Mutating a minibinder against phage tail assembly chaperone G

Our target is phage tail assembly chaperone G, from Streptococcus.

Target sequence: MSKLKITIKNKYGEEEVRRSKEITARDYRDFLVLRKKTESEEVDAVEVFDLELEFIVGLFEDVTVDELLDYTDYRQIYEIYLKVYEHLVGGGSDDEEGKK

Starting binder sequence: SEEEKKQLQYRVTKFVMYANGSVSREDYRHFRQHPHHPHEHHYNIDLSNMSYSDVRLLLMIIALLIDKGDDSEFVRDLLKKAEARKEEIRRERQ

Here is the predicted structure of the unmutated complex.
């Protein structure tokens, strides 16, 4: 199992590093469910943002939705989501160059 | 800062590779061999297999690059391709 680190801002504007829970196959499955939900054009930008935010928060014991919404710029929240994406999908390559 | 932009460009390239976007085999090999200097190689990025959810994320990350002052040809080209891919998906779903 692996852990993820993110940097957020607290109510004083100071940066804090937070570490995720152990990331499980269930978390990856929930990520795939999230991607399926956000594939629909009927889910508007606010709903997409909320779904992604809830997913990010669920990976941590010490991060809340309000903490992110109140103190972190929304574009930095997308940078955090990108880091989450990299962590869950990372190391993947479909190339099997040494394959028999 | 310039180092922050370089790191974000590397992460965006990695994201495109994971999200079923593609680069040539030669570009991918170069990327894996030179992780500290991804901006020094022009990658042929193809987004034709990228999903709508991933294109939405890509556009937001491109906006972050632009907000950080990145006006490189890499970012401009990627923006053009991402917008084209988004519109392609919308047309397919009409």

Every structure and outcome we discuss is a computed prediction, and none comes from an experiment.

1. We begin with Ser53→Val, in the binder's third helix. The serine rests against target Thr38 and hydrogen-bonds to target Glu39 through both backbone and side chain. The variant's predicted affinity comes out even with the baseline, our best design so far, which stays as it is. Valine keeps the backbone bond and leans on target Arg35, while binder Arg56 loses its bonds to the target backbone. The serine hydroxyl therefore seems dispensable.

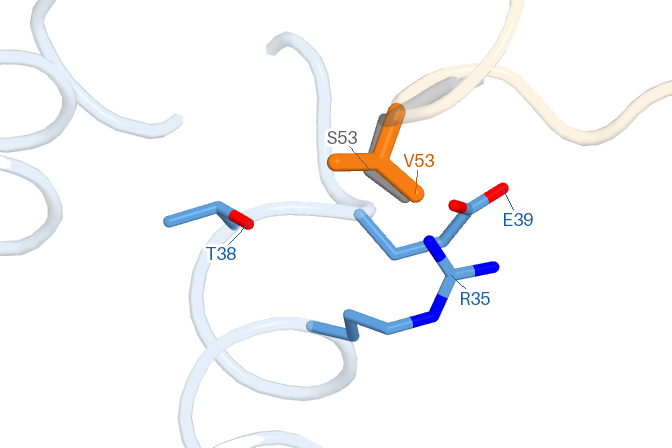
Ser53→Val, with the old side chain in gray, the new one in orange, and target Arg35, Thr38 and Glu39 in blue. Only one of the repeated predictions is pictured each time, with dashes for its possible hydrogen bonds; the text counts only contacts that most of the models share.

2. Next is Arg90→Lys, in the binder's fourth helix, where the arginine lies against target Glu41. For this variant, we'd expect binding on par with the baseline's, so arginine stays. Lysine touches the same glutamate, which suggests that either long, positive side chain suits this acidic neighbor.

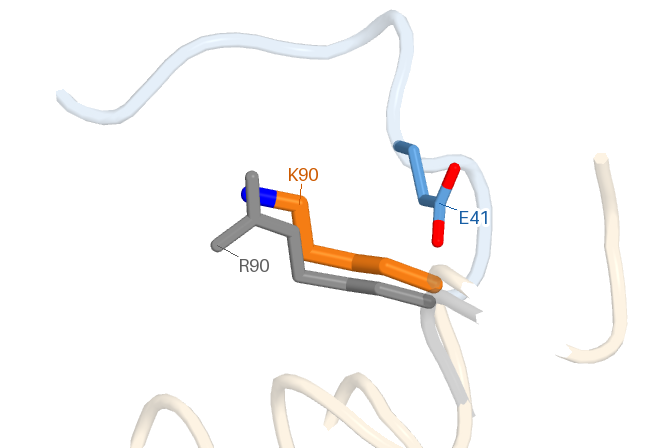
Arg90→Lys beside target Glu41.

3. Now we evaluate Ser53→Trp, replacing the serine that meets target Thr38 and Glu39. The result is modelled as a looser binder than the baseline. Tryptophan spreads over target Arg35, Thr38 and Glu39, but binder positions 52 and 53 lose their backbone hydrogen bonds to Glu39. Since valine is tolerated, the likely trouble is bulk: the large ring may hold the binder's backbone away from its partner.

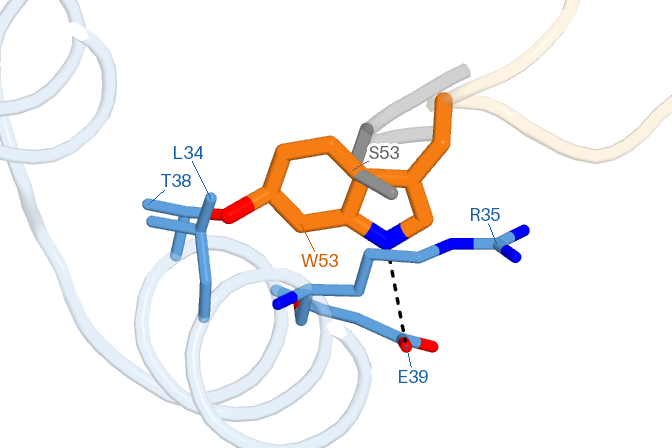
Ser53→Trp with target Leu34, Arg35, Thr38 and Glu39.

4. Here we examine Arg29→Asn, at a position in the binder's second helix with no lasting target contact. Predicted binding is essentially unaffected, and we keep the baseline. Asparagine finds no stable partner either, so removing a charge here probably matters little to the interface.

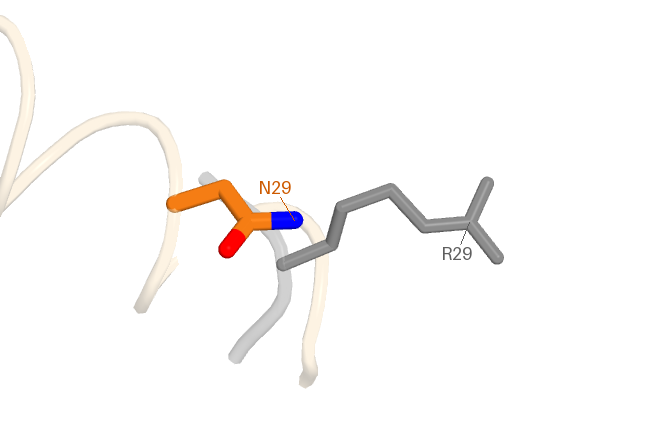
Arg29→Asn, with the old binder overlaid on the new pose and no target residue near enough to draw.

5. Asp54→Ala takes us back to the third helix. The aspartate forms a salt bridge with target Arg35, and both touches and hydrogen-bonds to target Tyr85. Set against the baseline, the variant's computed affinity comes out behind. Alanine has no consistent contact with the target. The cost plausibly comes from losing a carboxylate that can pair with a positive charge while accepting a hydrogen bond from tyrosine.

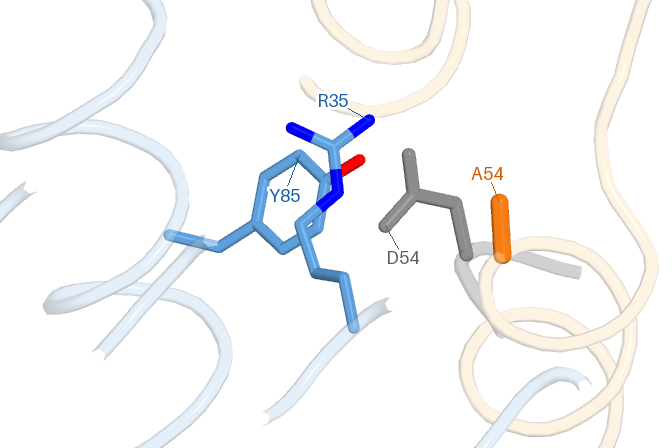
Asp54→Ala with target Arg35 and Tyr85.

6. Further along that helix comes Lys68→Gln, where the lysine only grazes target Glu79. We'd expect this variant to bind about as well as the baseline, and it isn't carried forward. Glutamine also just brushes Glu79, so in this design the position appears to contribute little, charged or neutral.

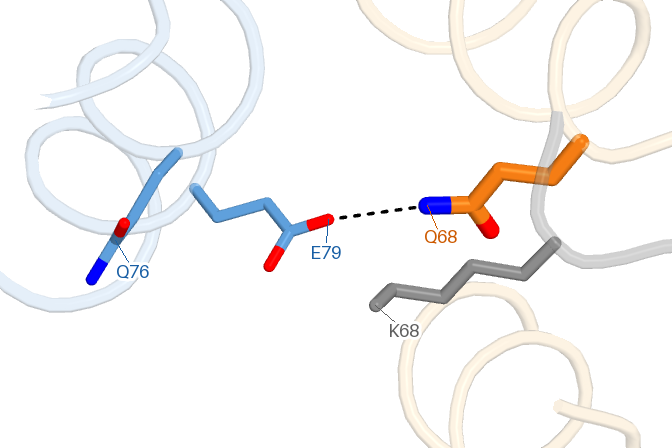
Lys68→Gln near target Gln76 and Glu79.

7. This step evaluates Met60→Arg, also in the third helix, where methionine nestles against target Tyr74 and Tyr78. The result is a tighter predicted binder, and it becomes the baseline. Arginine gives up Tyr74, keeps Tyr78 and forms a salt bridge with target Glu52, while binder Leu64 also settles against Tyr78. Its long stem probably stands in for methionine as its charged tip reaches an acid that methionine cannot pair with.

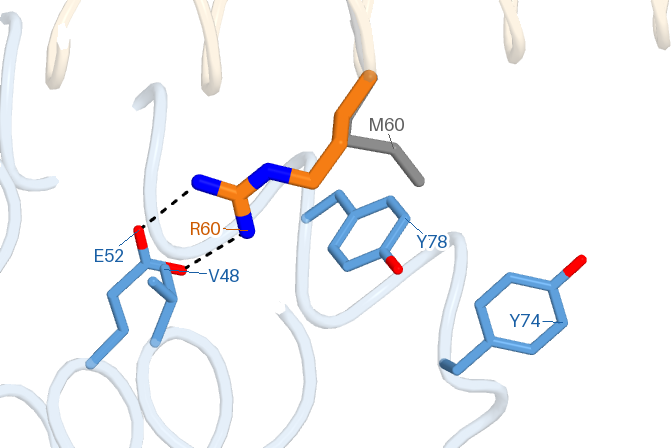
Met60→Arg among target Val48, Glu52, Tyr74 and Tyr78.

8. With Arg60 in place, we examine Lys68→Arg. In the current baseline, this lysine makes a salt bridge with target Glu79. Modelled binding is about unchanged, so lysine stays. Arginine forms the same bridge, and its broader charged group apparently adds nothing that the lysine's amine doesn't already supply.

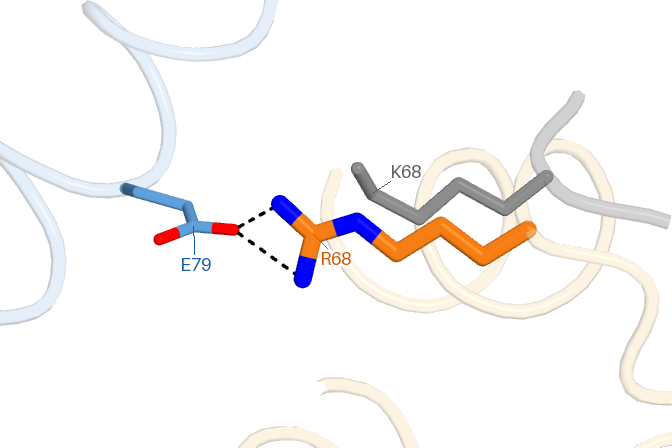
Lys68→Arg beside target Glu79.

9. Arg60→Gln changes the binder residue that pairs with target Glu52 and lies against target Tyr78. The variant's predicted affinity falls behind the baseline's. Glutamine still touches Tyr78, but the Glu52 bridge is gone, as is the one between binder Lys68 and target Glu79. A polar but neutral side chain seems a poor substitute for the positive charge.

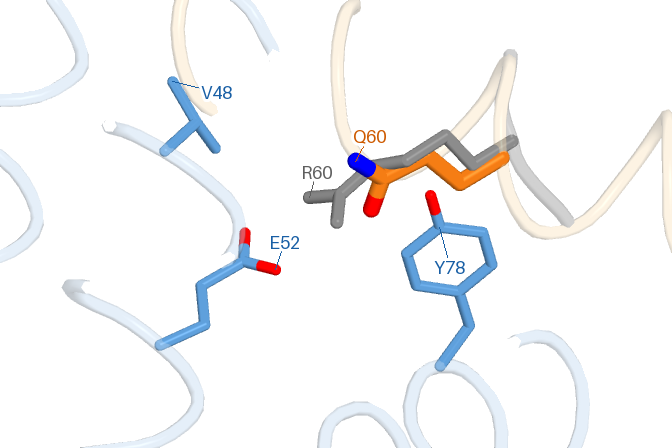
Arg60→Gln with target Val48, Glu52 and Tyr78.

10. We move to the binder's first helix for Arg11→Gln. On the target, this arginine bridges to Glu79 and Glu86, hydrogen-bonds to the Glu79 backbone, and rests on Leu82 and Glu86. We'd expect binding level with the baseline's, which we retain. Glutamine keeps only the Leu82 contact, but binder Phe15 and Tyr18 gain contacts with target Glu86, and binder Leu64 with target Glu79. These may compensate, or the original salt bridges may simply be worth little.

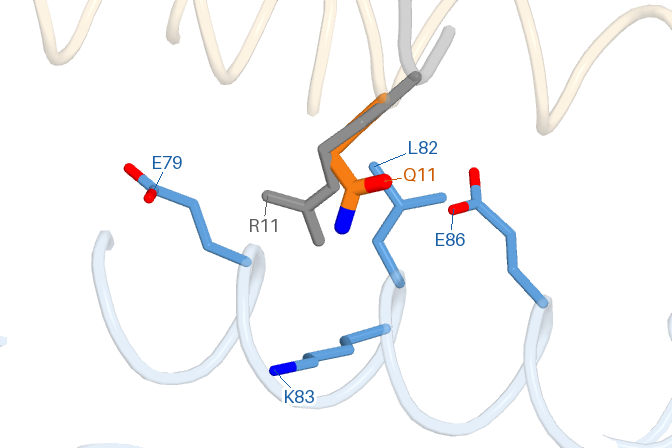
Arg11→Gln with target Glu79, Leu82, Lys83 and Glu86.

11. Now under evaluation is Arg60→Leu, a hydrophobic replacement for the arginine that meets target Glu52 and Tyr78. The resulting design is predicted to bind more loosely than the baseline. Leucine holds on to Tyr78 but cannot pair with Glu52, and a new bridge from binder Arg32 to target Asp94 doesn't make up the difference. Methionine, glutamine and leucine all touch Tyr78 and all trail arginine, which points to the charge pair as its advantage.

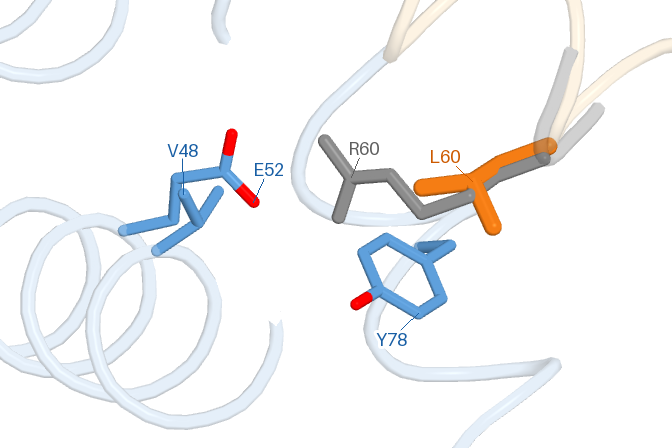
Arg60→Leu with target Val48, Glu52 and Tyr78.

12. Here we look at Leu57→His, in the third helix, where leucine sits against target Tyr81. Computed binding is much the same, and leucine remains. Histidine touches both Tyr81 and Leu82 of the target. Its ring can presumably provide comparable packing despite being more polar.

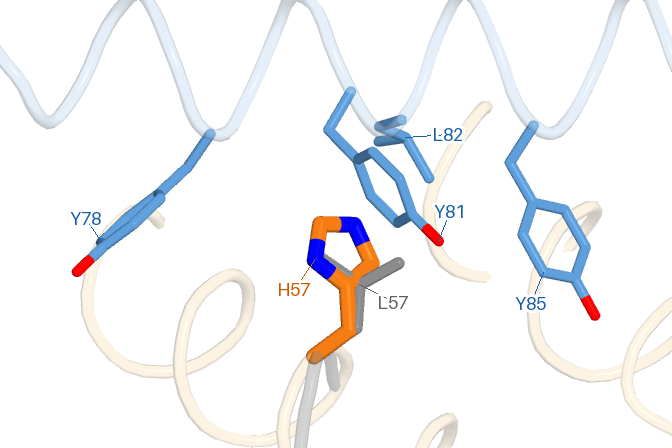
Leu57→His among target Tyr78, Tyr81, Leu82 and Tyr85.

13. Tyr52→Phe removes a hydroxyl from the same helix. The tyrosine lies along target Glu39, Ser40 and Glu41, and its backbone hydrogen-bonds to Glu39. In predicted affinity the variant draws even with the baseline, so we keep tyrosine. Phenylalanine preserves everything but the Ser40 contact, suggesting that the ring and backbone do the work.

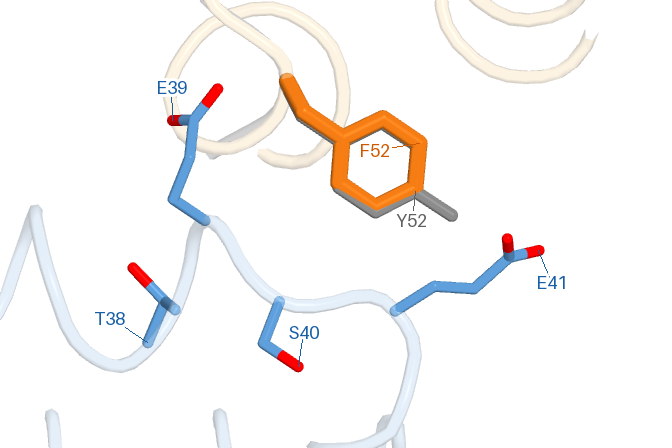
Tyr52→Phe with target Thr38, Glu39, Ser40 and Glu41.

14. In the fourth helix we try Arg93→Tyr. The arginine forms a salt bridge with target Glu39 and a hydrogen bond to that residue's backbone. For this variant, we'd expect weaker binding than the baseline's. Tyrosine loses its hold on Glu39 and rests on target Glu41 instead. A neutral ring is probably a poorer match than arginine for this acidic patch.

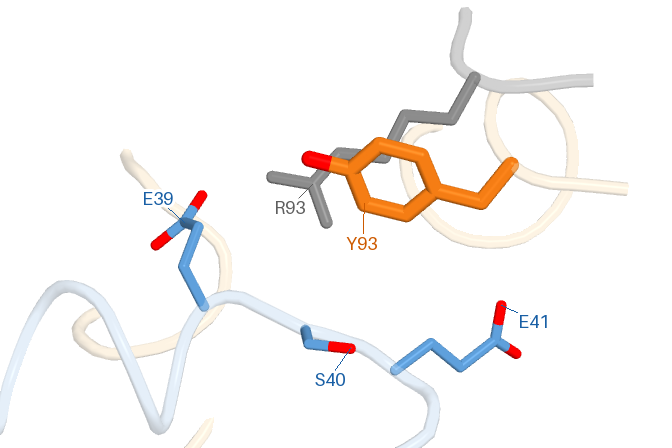
Arg93→Tyr near target Glu39, Ser40 and Glu41.

15. We turn to Leu8→Ala, in the first helix, where leucine makes only glancing contact with target Leu82. The result is a looser binder in the prediction, and we set it aside. Alanine has no persistent target contact. Elsewhere, binder Ile61 leaves target Tyr78, and binder Arg32 pairs with target Asp95. These contacts don't clearly explain the outcome, though leucine might help hold the binder's helices in position.

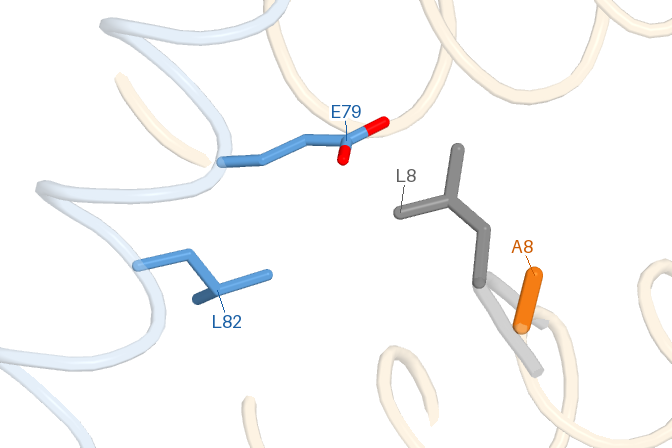
Leu8→Ala near target Glu79 and Leu82.

16. Here we examine Ile61→Ala, in the third helix, where isoleucine presses against target Tyr78 and Leu82. Predicted binding is enhanced, and the mutation joins the baseline. Alanine touches only Leu82. In the binder's first helix, Lys14 gains a salt bridge with target Glu86, while Arg11 trades some of its contacts for one with target Lys83. A smaller side chain may let the neighboring helices settle more comfortably on the target.

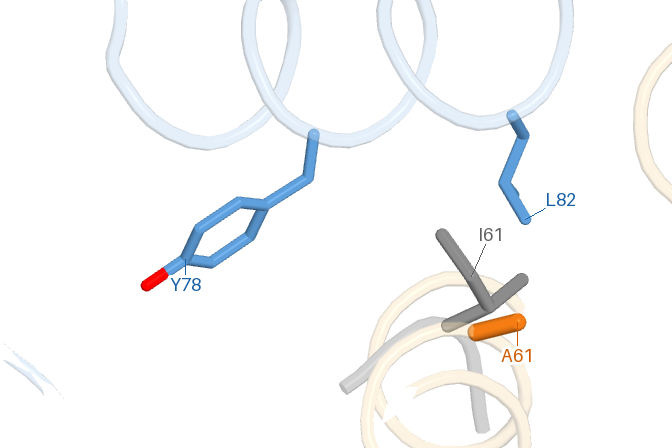
Ile61→Ala with target Tyr78 and Leu82.

The best design overall is thus Met60→Arg + Ile61→Ala. Its predicted binding is far better than the starting design's, and its interface is modelled with confidence.

Final binder sequence: SEEEKKQLQYRVTKFVMYANGSVSREDYRHFRQHPHHPHEHHYNIDLSNMSYSDVRLLLRAIALLIDKGDDSEFVRDLLKKAEARKEEIRRERQ

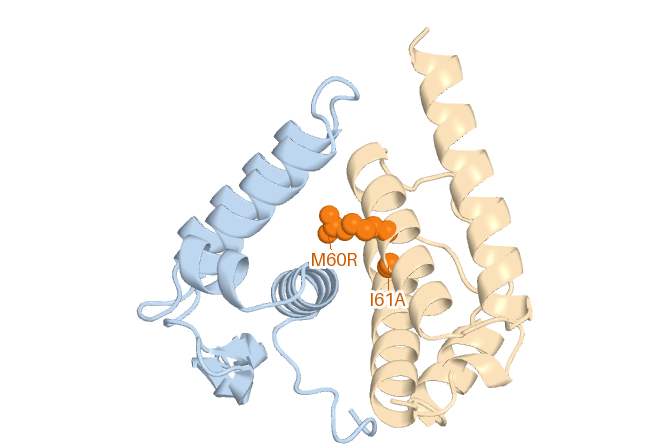
The whole final complex, with the target in pale blue, the binder in pale orange, and the side chains from Met60→Arg + Ile61→Ala as orange spheres.

So what does this target want? The predictions favor a binder that covers target Tyr78, Tyr81, Leu82 and Tyr85 and matches the charges around them, chiefly from its third helix. At binder position 60 they favor arginine, long enough to lie on target Tyr78 and pair with target Glu52. Next door, at 61, they prefer little alanine to branched isoleucine. They also favor keeping binder Asp54 for target Arg35 and Tyr85, binder Arg93 for target Glu39, and a compact residue at 53, so that the binder's backbone can reach that same glutamate. Binder Leu8 is worth keeping too, for less obvious reasons.

The binder has some freedom elsewhere: tyrosine or phenylalanine at 52, leucine or histidine at 57, arginine or glutamine at 11, and lysine or arginine at 68 and 90. What the predictions discourage is tryptophan's bulk at 53, trimming Leu8 to alanine, and neutral replacements for the charged residues at 54, 60 and 93.